Student: The target is a DUF4440 domain-containing protein from Actinomycetota: MEWEELLELEHRGWRSLCDGTGADFYGRLMTENGVMVLAHGHVFHRQNVIDSLSEAPPWRTYEITEERIIPLSESSAVLVYRGRAYREGADPVFTALMSSVYVRRGTEWALAVYQQTPVLEAVT

The starting antibody Fv, numbered sequentially along each chain, is: VH: QITLKESGPTLVKPTQTLTLTCTFSGFKLRISSLLISWIRQPPGKALEWLALIDWDDNQTNNPSLKSRLTVTKDTSKNQVVLTMTNMDPVDTATYYCARTSISGSFGYWGQGTLVTVSS VL: DIQMTQSPSSLSTSVGDRVTITCRASQGIQIFLAWYQQKPGKAPKLLIYEASILQSGVASRFSGSGSGTDFTFTISSLQPEDVATYFCQQVLIYPRTFGQGTKLEIK

Computed backbone of the complex, before any changes:
């Protein structure tokens, strides 16, 4: 399982949320039956993601830490990490433990599940 | 641009069932892609979220009213329908429908309809 | 349920003044907070979402800040048309809950 390839896809996803191209990026990356399980408790199917992300405000920047890969098969894996998103200022304004489930479709990886578990304890 | 409008009875007797309809205008989004909430506001009081219907027609209801509420979509009419059973005078309020955005906030609201529950 | 406590409950001040309204959540909600303006007889209007992002078409004199449990809404220079009741709302956990409101008047 190629760790660097999945992590690079995750970084590209976050960059697309920083430059306003997330609807296009995730629209191409997600499987037909893929879902996003977002921090505010809603499940977005692929078309809902495309329709909704075109209106999402961009983050200034982001951070991926504590990443690890959980292989599920020769053609599927889960990337688990801590994601942080920033606006103006030095502190993150959004923090979540993330699970991204990737499946291989031919020669390319596709995103089947994108889950945000919000970090609810107090932050500084 | 999306607009919403509530319609239904303005006077309901105690124990009756209230049916309110939210009708959409704004043809850039499919109704199946809309996430719709119902919210009410008793006169002079805070807003209270009642229920929502999601992309798959699943509903989530305020636990305090769970068994009384049903929300459905009718895509052929661009409508979402709220049904609330066993109305009581304490349910007197202005009822709104609103579109829930990807951020979870309510960016588009109907004008609201006052429903009075009395004998 | 997450309780949202607004302060003050009412405020009377002058045109041109800076207005500050606070909202506290009973548990952490990160940035999942919205601010609404409601004028008598009208539906609420979304002003700010995700704690600090202005909704499209909203005047730049409105701003929001905060994360976690403590949030602030500010009008940098009060205008006559800003007379309204202002509500915060948490948008993280169901049931969604609103603050009781702050009635803003001009003296």
């Amino acid at each position: 399982m190629e760790w660097e390839e999945l992590l690079e896809l995750e970084h590209r996803g976050w960059r697309s949320l920083c430059d306003g191209t997330g609807a296009d990026f995730y629209g191409r990356l997600m499987t037909e039956n893929g879902v996003m399980v977002l921090a505010h408790g809603h499940v977005f199917h692929r078309q809902n993601v495309i329709d909704s992300l075109s209106e999402a405000p961009p983050w200034r920047t982001y951070e991926i830490t504590e990443e690890r890969i959980i292989p599920l098969s020769e053609s599927s894996a889960v990337l688990v990490y801590r994601g942080r998103a920033y606006r103006e200022g030095a502190d993150p304004v959004f923090t979540a433990l993330m699970s991204s489930v990737y499946v291989r479709r031919g020669t390319e990886w596709a995103l089947a599940v994108y889950q945000q578990t919000p970090v609810l304890e107090a932050v500084t | 641009q999306i607009t919403l409008k509530e319609s239904g009875p303005t006077l309901v007797k105690p124990t009756q069932t209230l049916t309110l309809t939210c009708t959409f205008s704004g043809f850039k989004l499919r109704i199946s892609s809309l996430l719709i909430s119902w919210i009410r506001q008793p006169p002079g009081k805070a807003l209270e979220w009642l229920a929502l219907i999601d992309w798959d027609d699943n509903q989530t209801n305020n636990p305090s009213l769970k068994s009384r509420l049903t929300v459905t979509k009718d895509t052929s009419k661009n409508q979402v329908v709220l049904t609330m059973t066993n109305m009581d005078p304490v349910d007197t309020a202005t009822y709104y429908c609103a579109r829930t955005s990807i951020s979870g906030s309510f960016g588009y609201w109907g004008q609201g309809t006052l429903v009075t529950v009395s004998s | 349920d997450i309780q949202m406590t607004q302060s003050p409950s009412s405020l009377s001040t002058s045109v041109g003044d800076r207005v500050t309204i606070t909202c506290r959540a009973s548990q952490g909600i990160q940035i999942f907070l919205a601010w609404y303006q409601q004028k008598p007889g009208k539906a609420p209007k979304l002003l700010i979402y995700e704690a600090s992002i202005l909704q499209s078409g909203v005047a730049s004199r409105f701003s929001g800040s905060g994360s976690g449990t403590d949030f602030t809404f500010t009008i940098s220079s009060l205008q006559p048309e800003d007379v309204a009741t202002y509500f915060c709302q948490q948008v993280l956990i169901y049931p969604r809950t609103f603050g009781q409101g702050t009635k803003l008047e001009i003296k």

Tutor: All structures and binding effects here are predicted from modelled interfaces, not measured.

Student: I mark binder chains H: and L:, leaving target residues unprefixed. How does G to D at position H:104, with I to V at position L:53, rank against the start? H:G104 grazes H40; L:I53 rests against P57 and R87.

Tutor: Level in the predictions, so the start remains the running best. The shorter valine keeps only P57, and the aspartate skims H40 and H42. Gains and losses elsewhere may cancel.

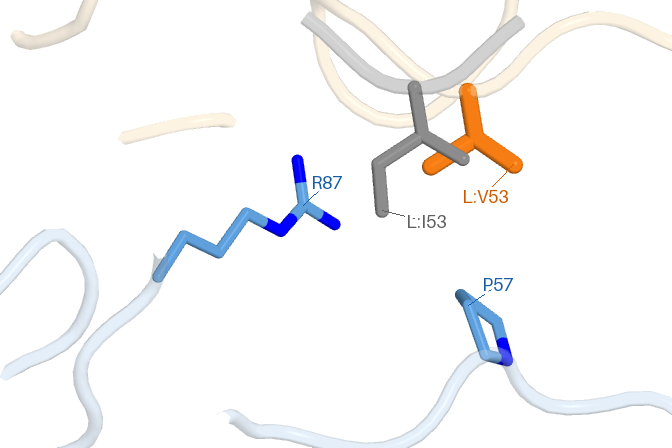
I to V at position L:53 near P57 and R87, with the old side chain gray, the new orange and target residues blue. The close-ups each come from a single predicted structure, whose polar contacts are dashed; only those that persist from model to model count as bonds in the text.

Student: Would I to W at position L:31, with Y to T at position L:94, outcompete the running best? L:I31 touches W59 and V93; L:Y94 lies against H42 and hydrogen-bonds to it.

Tutor: No, it is predicted to lose badly. No reliable pose emerges, so contacts cannot explain why.

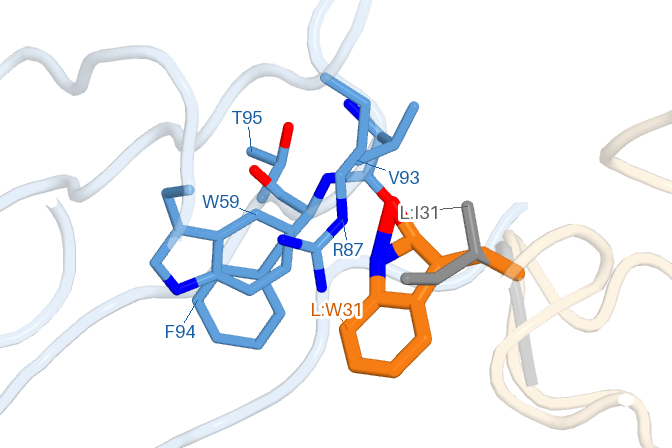
I to W at position L:31, near W59, V93 and F94.

Student: Is L to T at position L:92 affinity-enhancing, affinity-reducing or neutral? The leucine sits against P118 and L120.

Tutor: Affinity-reducing, as modelled. Threonine only brushes A39, H40 and L120, and is probably too short and polar for the leucine's hydrophobic patch.

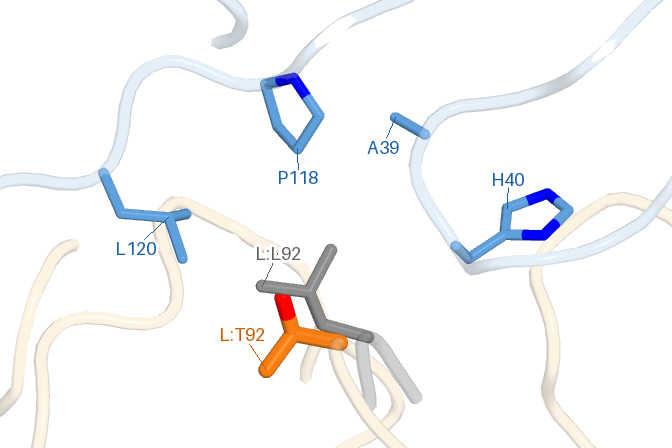
L to T at position L:92, near P118 and L120.

Student: How does S to D at position H:33, with T to I at position H:100, compare? H:S33 skims N48 and D51; H:T100 has no stable contact.

Tutor: It probably outperforms the running best, and both replacements carry forward. Isoleucine now meets H42, while aspartate grazes N48. Added nonpolar packing may help, though neither replacement is tested alone.

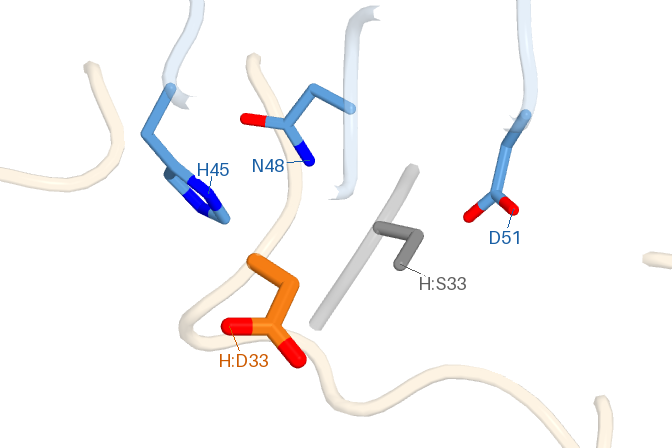
S to D at position H:33, near H45, N48 and D51.

Student: What does G to Y at position H:104, with V to T at position L:91, do to affinity? Both old residues lightly touch H40.

Tutor: Predicted affinity falls. Threonine still grazes H40, and tyrosine reaches L38, H40, H42 and F44. However, H:I102 loses L38 and its backbone hydrogen bond to H40, and H:L52 loses H42. The ring may displace its neighbours.

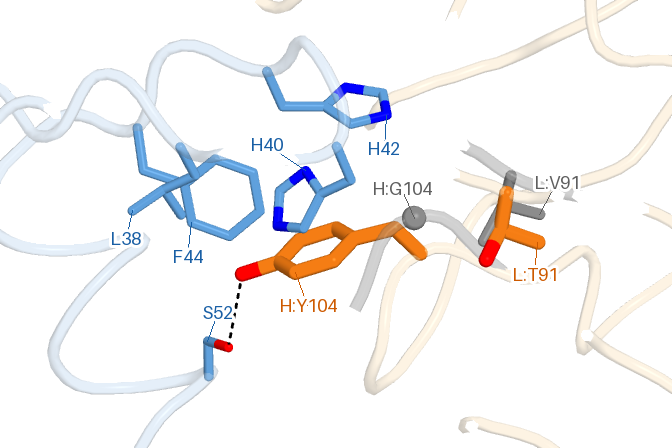
G to Y at position H:104 and V to T at position L:91, near L38, H40, H42 and F44.

Student: Would F to L at position L:32 beat the running best? The ring contacts A39, H40 and F94.

Tutor: No, it is expected to lose. Leucine retains only A39, suggesting that spanning all three takes a broad aromatic face.

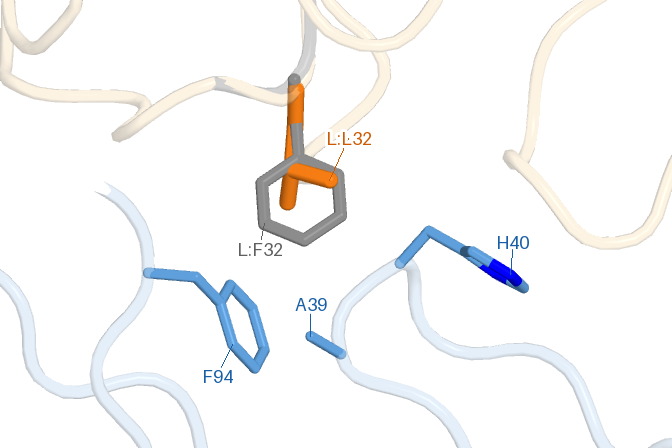
F to L at position L:32, near A39, H40 and F94.

Student: How would you classify G to N at position H:104, where glycine just reaches H40?

Tutor: Neutral, by prediction, so glycine stays. Asparagine hydrogen-bonds to H40 and H42, but H:I102 and H:L52 lose the same contacts as in the aspartate and tyrosine variants, apparently offsetting the gain.

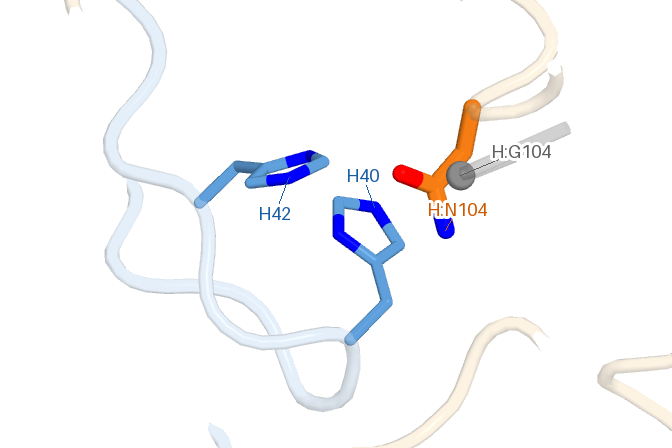
G to N at position H:104, near H40 and H42.

Student: How does Y to F at position L:49, with R to S at position L:96, fare? L:Y49 brushes E55 and P57; L:R96 hydrogen-bonds to the H40 backbone.

Tutor: It probably matches the running best, which stays. Phenylalanine rests on P57, while serine makes no lasting contact. A new hydrogen bond from H:D33 to H45 may help compensate.

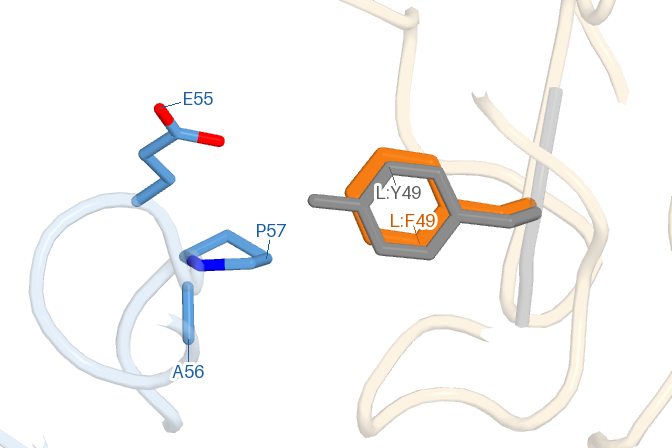
Y to F at position L:49, near E55, A56 and P57.

Student: What does I to F at position L:31 do to affinity? Isoleucine contacts W59 and V93.

Tutor: It raises predicted affinity and is kept. Phenylalanine holds both contacts and adds F94. Filling this aromatic patch seems to outweigh the hydrogen bonds to R87 lost by L:E50 and L:S52.

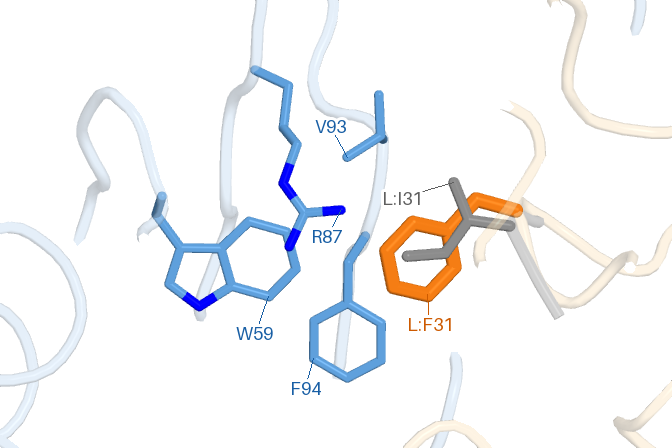
I to F at position L:31, near W59, V93 and F94.

Student: Where does W to S at position H:55, with Y to W at position L:49, rank? H:W55 covers V43, F44, H45 and N48; L:Y49 touches P57.

Tutor: Below the running best, as computed. Serine keeps only H45, and L:W49 still meets just P57. Losing the broad ring at H:55 is a plausible cause, though not an isolated one.

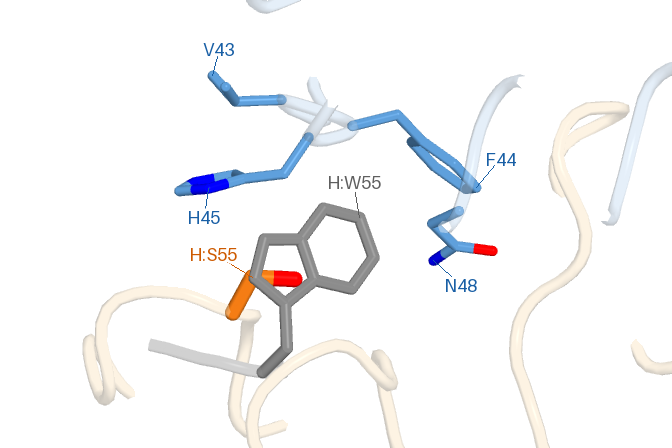
W to S at position H:55, near V43, F44, H45 and N48.

Student: Would E to D at position L:50 outcompete the running best? Glutamate forms a salt bridge with R87.

Tutor: No, the prediction has it losing. The bridge survives, while L:Q30 loses L120. The shorter acid might strain the fit, but the contacts explain little.

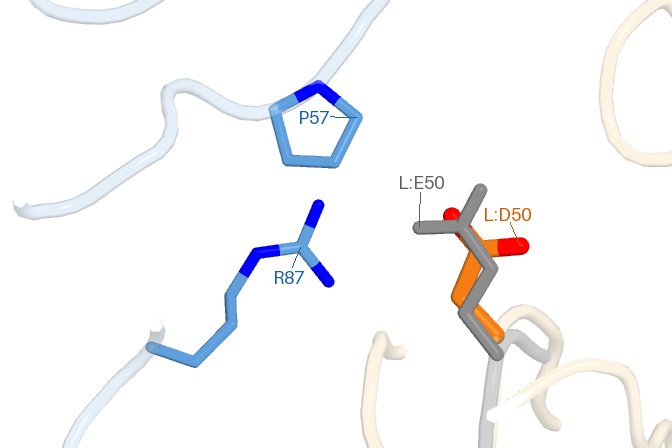
E to D at position L:50, near P57 and R87.

Student: How would you classify Q to R at position L:30? Glutamine hydrogen-bonds to the T95 and V119 backbones and touches L120.

Tutor: Strongly affinity-reducing, as modelled. Arginine merely skims P118, V119 and L120. The pose shifts, with L:F31 losing W59 and V93, and L:F32 losing F94. Glutamine's amide both donates and accepts hydrogen bonds, an anchoring role the longer, charged arginine probably cannot fill.

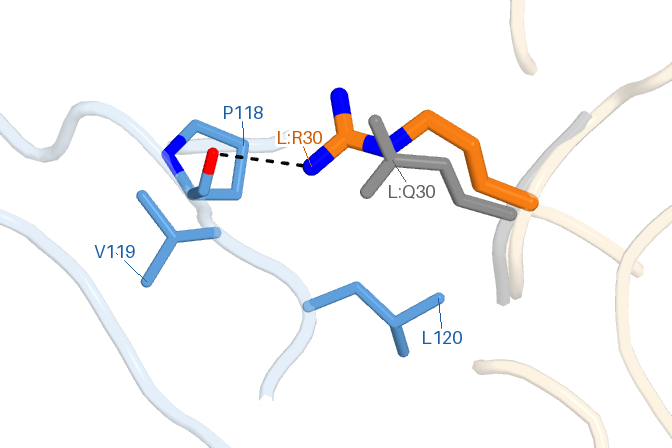
Q to R at position L:30, near P118, V119 and L120, with the old binder laid onto the new pose.

Student: How does S to T at position H:101, with R to N at position L:96, compare? H:S101 grazes F44; L:R96 bonds to the H40 backbone.

Tutor: It probably underperforms by a wide margin. Threonine still grazes F44, and asparagine loses the bond. The variant with serine at L:96 loses it too yet holds level, so that alone cannot explain the drop.

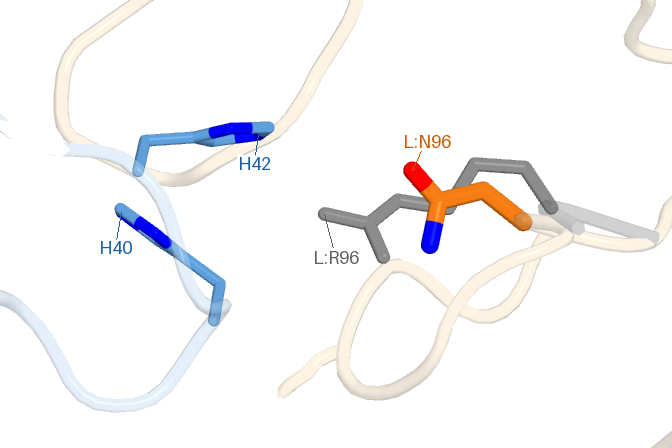
R to N at position L:96, near H40 and H42.

Student: What does I to L at position H:102, with F to Y at position L:32, do to affinity? H:I102 contacts L38, F44 and S52, its backbone bonding to H40; L:F32 contacts A39, H40 and F94.

Tutor: Predicted affinity drops sharply. Leucine keeps those contacts and adds L53, but tyrosine loses F94. Its hydroxyl may fit poorly there, though either replacement could be responsible.

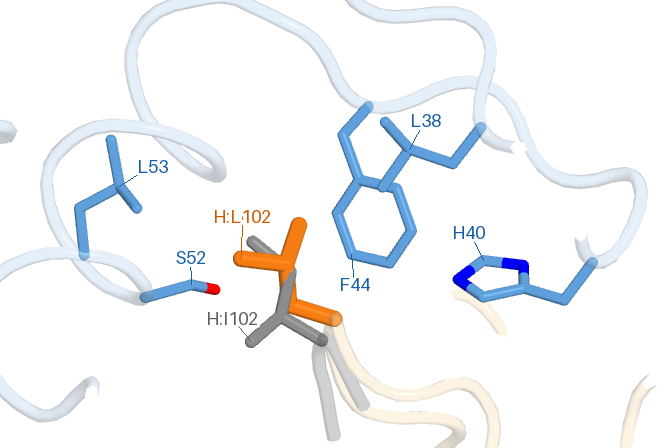
I to L at position H:102, near L38, F44, S52 and L53.

Student: Where does I to F at position H:102 rank, starting from those same contacts with L38, F44, S52 and H40?

Tutor: Above the running best in the predictions, so it carries forward. Phenylalanine preserves them and adds V49 and L53, probably filling the hydrophobic space between strand and helix more completely.

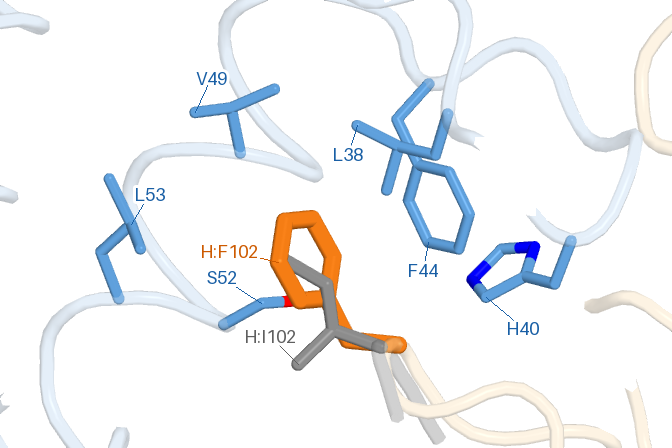
I to F at position H:102, near L38, F44, V49 and L53.

Student: Would F to Y at position H:102, with Y to N at position L:94, outcompete that design? H:F102 has the contacts just described; L:Y94 leans on H42 and hydrogen-bonds to it.

Tutor: No, it is expected to lose heavily. H:Y102 loses V49, and L:N94 lets go of H42. A hydroxyl in a nonpolar pocket and a missing ring beside H42 could both contribute.

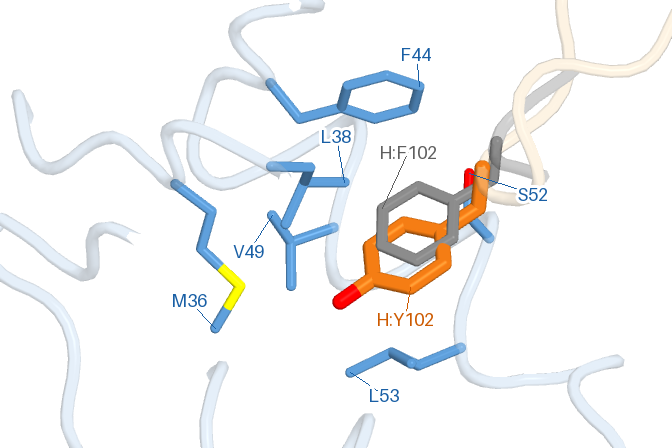
F to Y at position H:102, near L38, F44, V49 and L53.

Student: Which design is best overall?

Tutor: The one carrying H:D33, H:I100, H:F102 and L:F31, predicted to bind far better than the start: VH: QITLKESGPTLVKPTQTLTLTCTFSGFKLRISDLLISWIRQPPGKALEWLALIDWDDNQTNNPSLKSRLTVTKDTSKNQVVLTMTNMDPVDTATYYCARISFSGSFGYWGQGTLVTVSS VL: DIQMTQSPSSLSTSVGDRVTITCRASQGIQFFLAWYQQKPGKAPKLLIYEASILQSGVASRFSGSGSGTDFTFTISSLQPEDVATYFCQQVLIYPRTFGQGTKLEIK

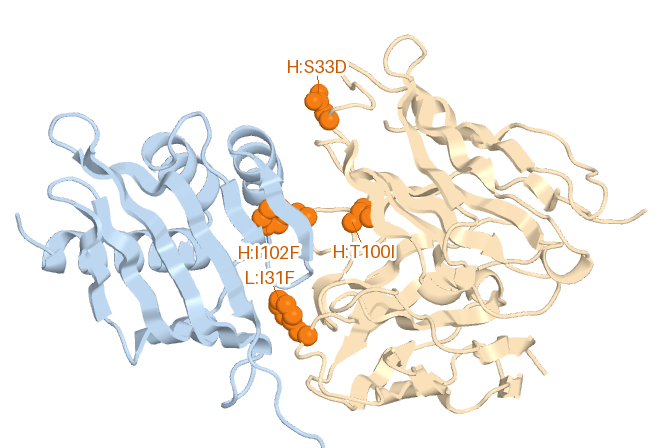
The final complex, with the target pale blue, the binder pale orange and the changed side chains as orange spheres.

Student: What does this target want from a binder?

Tutor: The predictions favor phenylalanine in three places: H:102 among L38, F44, V49 and L53; L:31 against W59, V93 and F94; and L:32 across A39, H40 and F94. They also favor leucine at L:92 for hydrophobic packing, glutamine at L:30 for bonds to the target backbone, and glutamate at L:50 opposite R87. Support for the aromatic H:W55 and L:Y94, and for H:D33 with H:I100, comes only from paired replacements.

They argue against shrinking the packing residues, putting arginine at L:30 and, less certainly, adding hydroxyls to the rings at H:102 and L:32. Glycine suffices at H:104, where larger side chains seem to gain contacts at their neighbours' expense.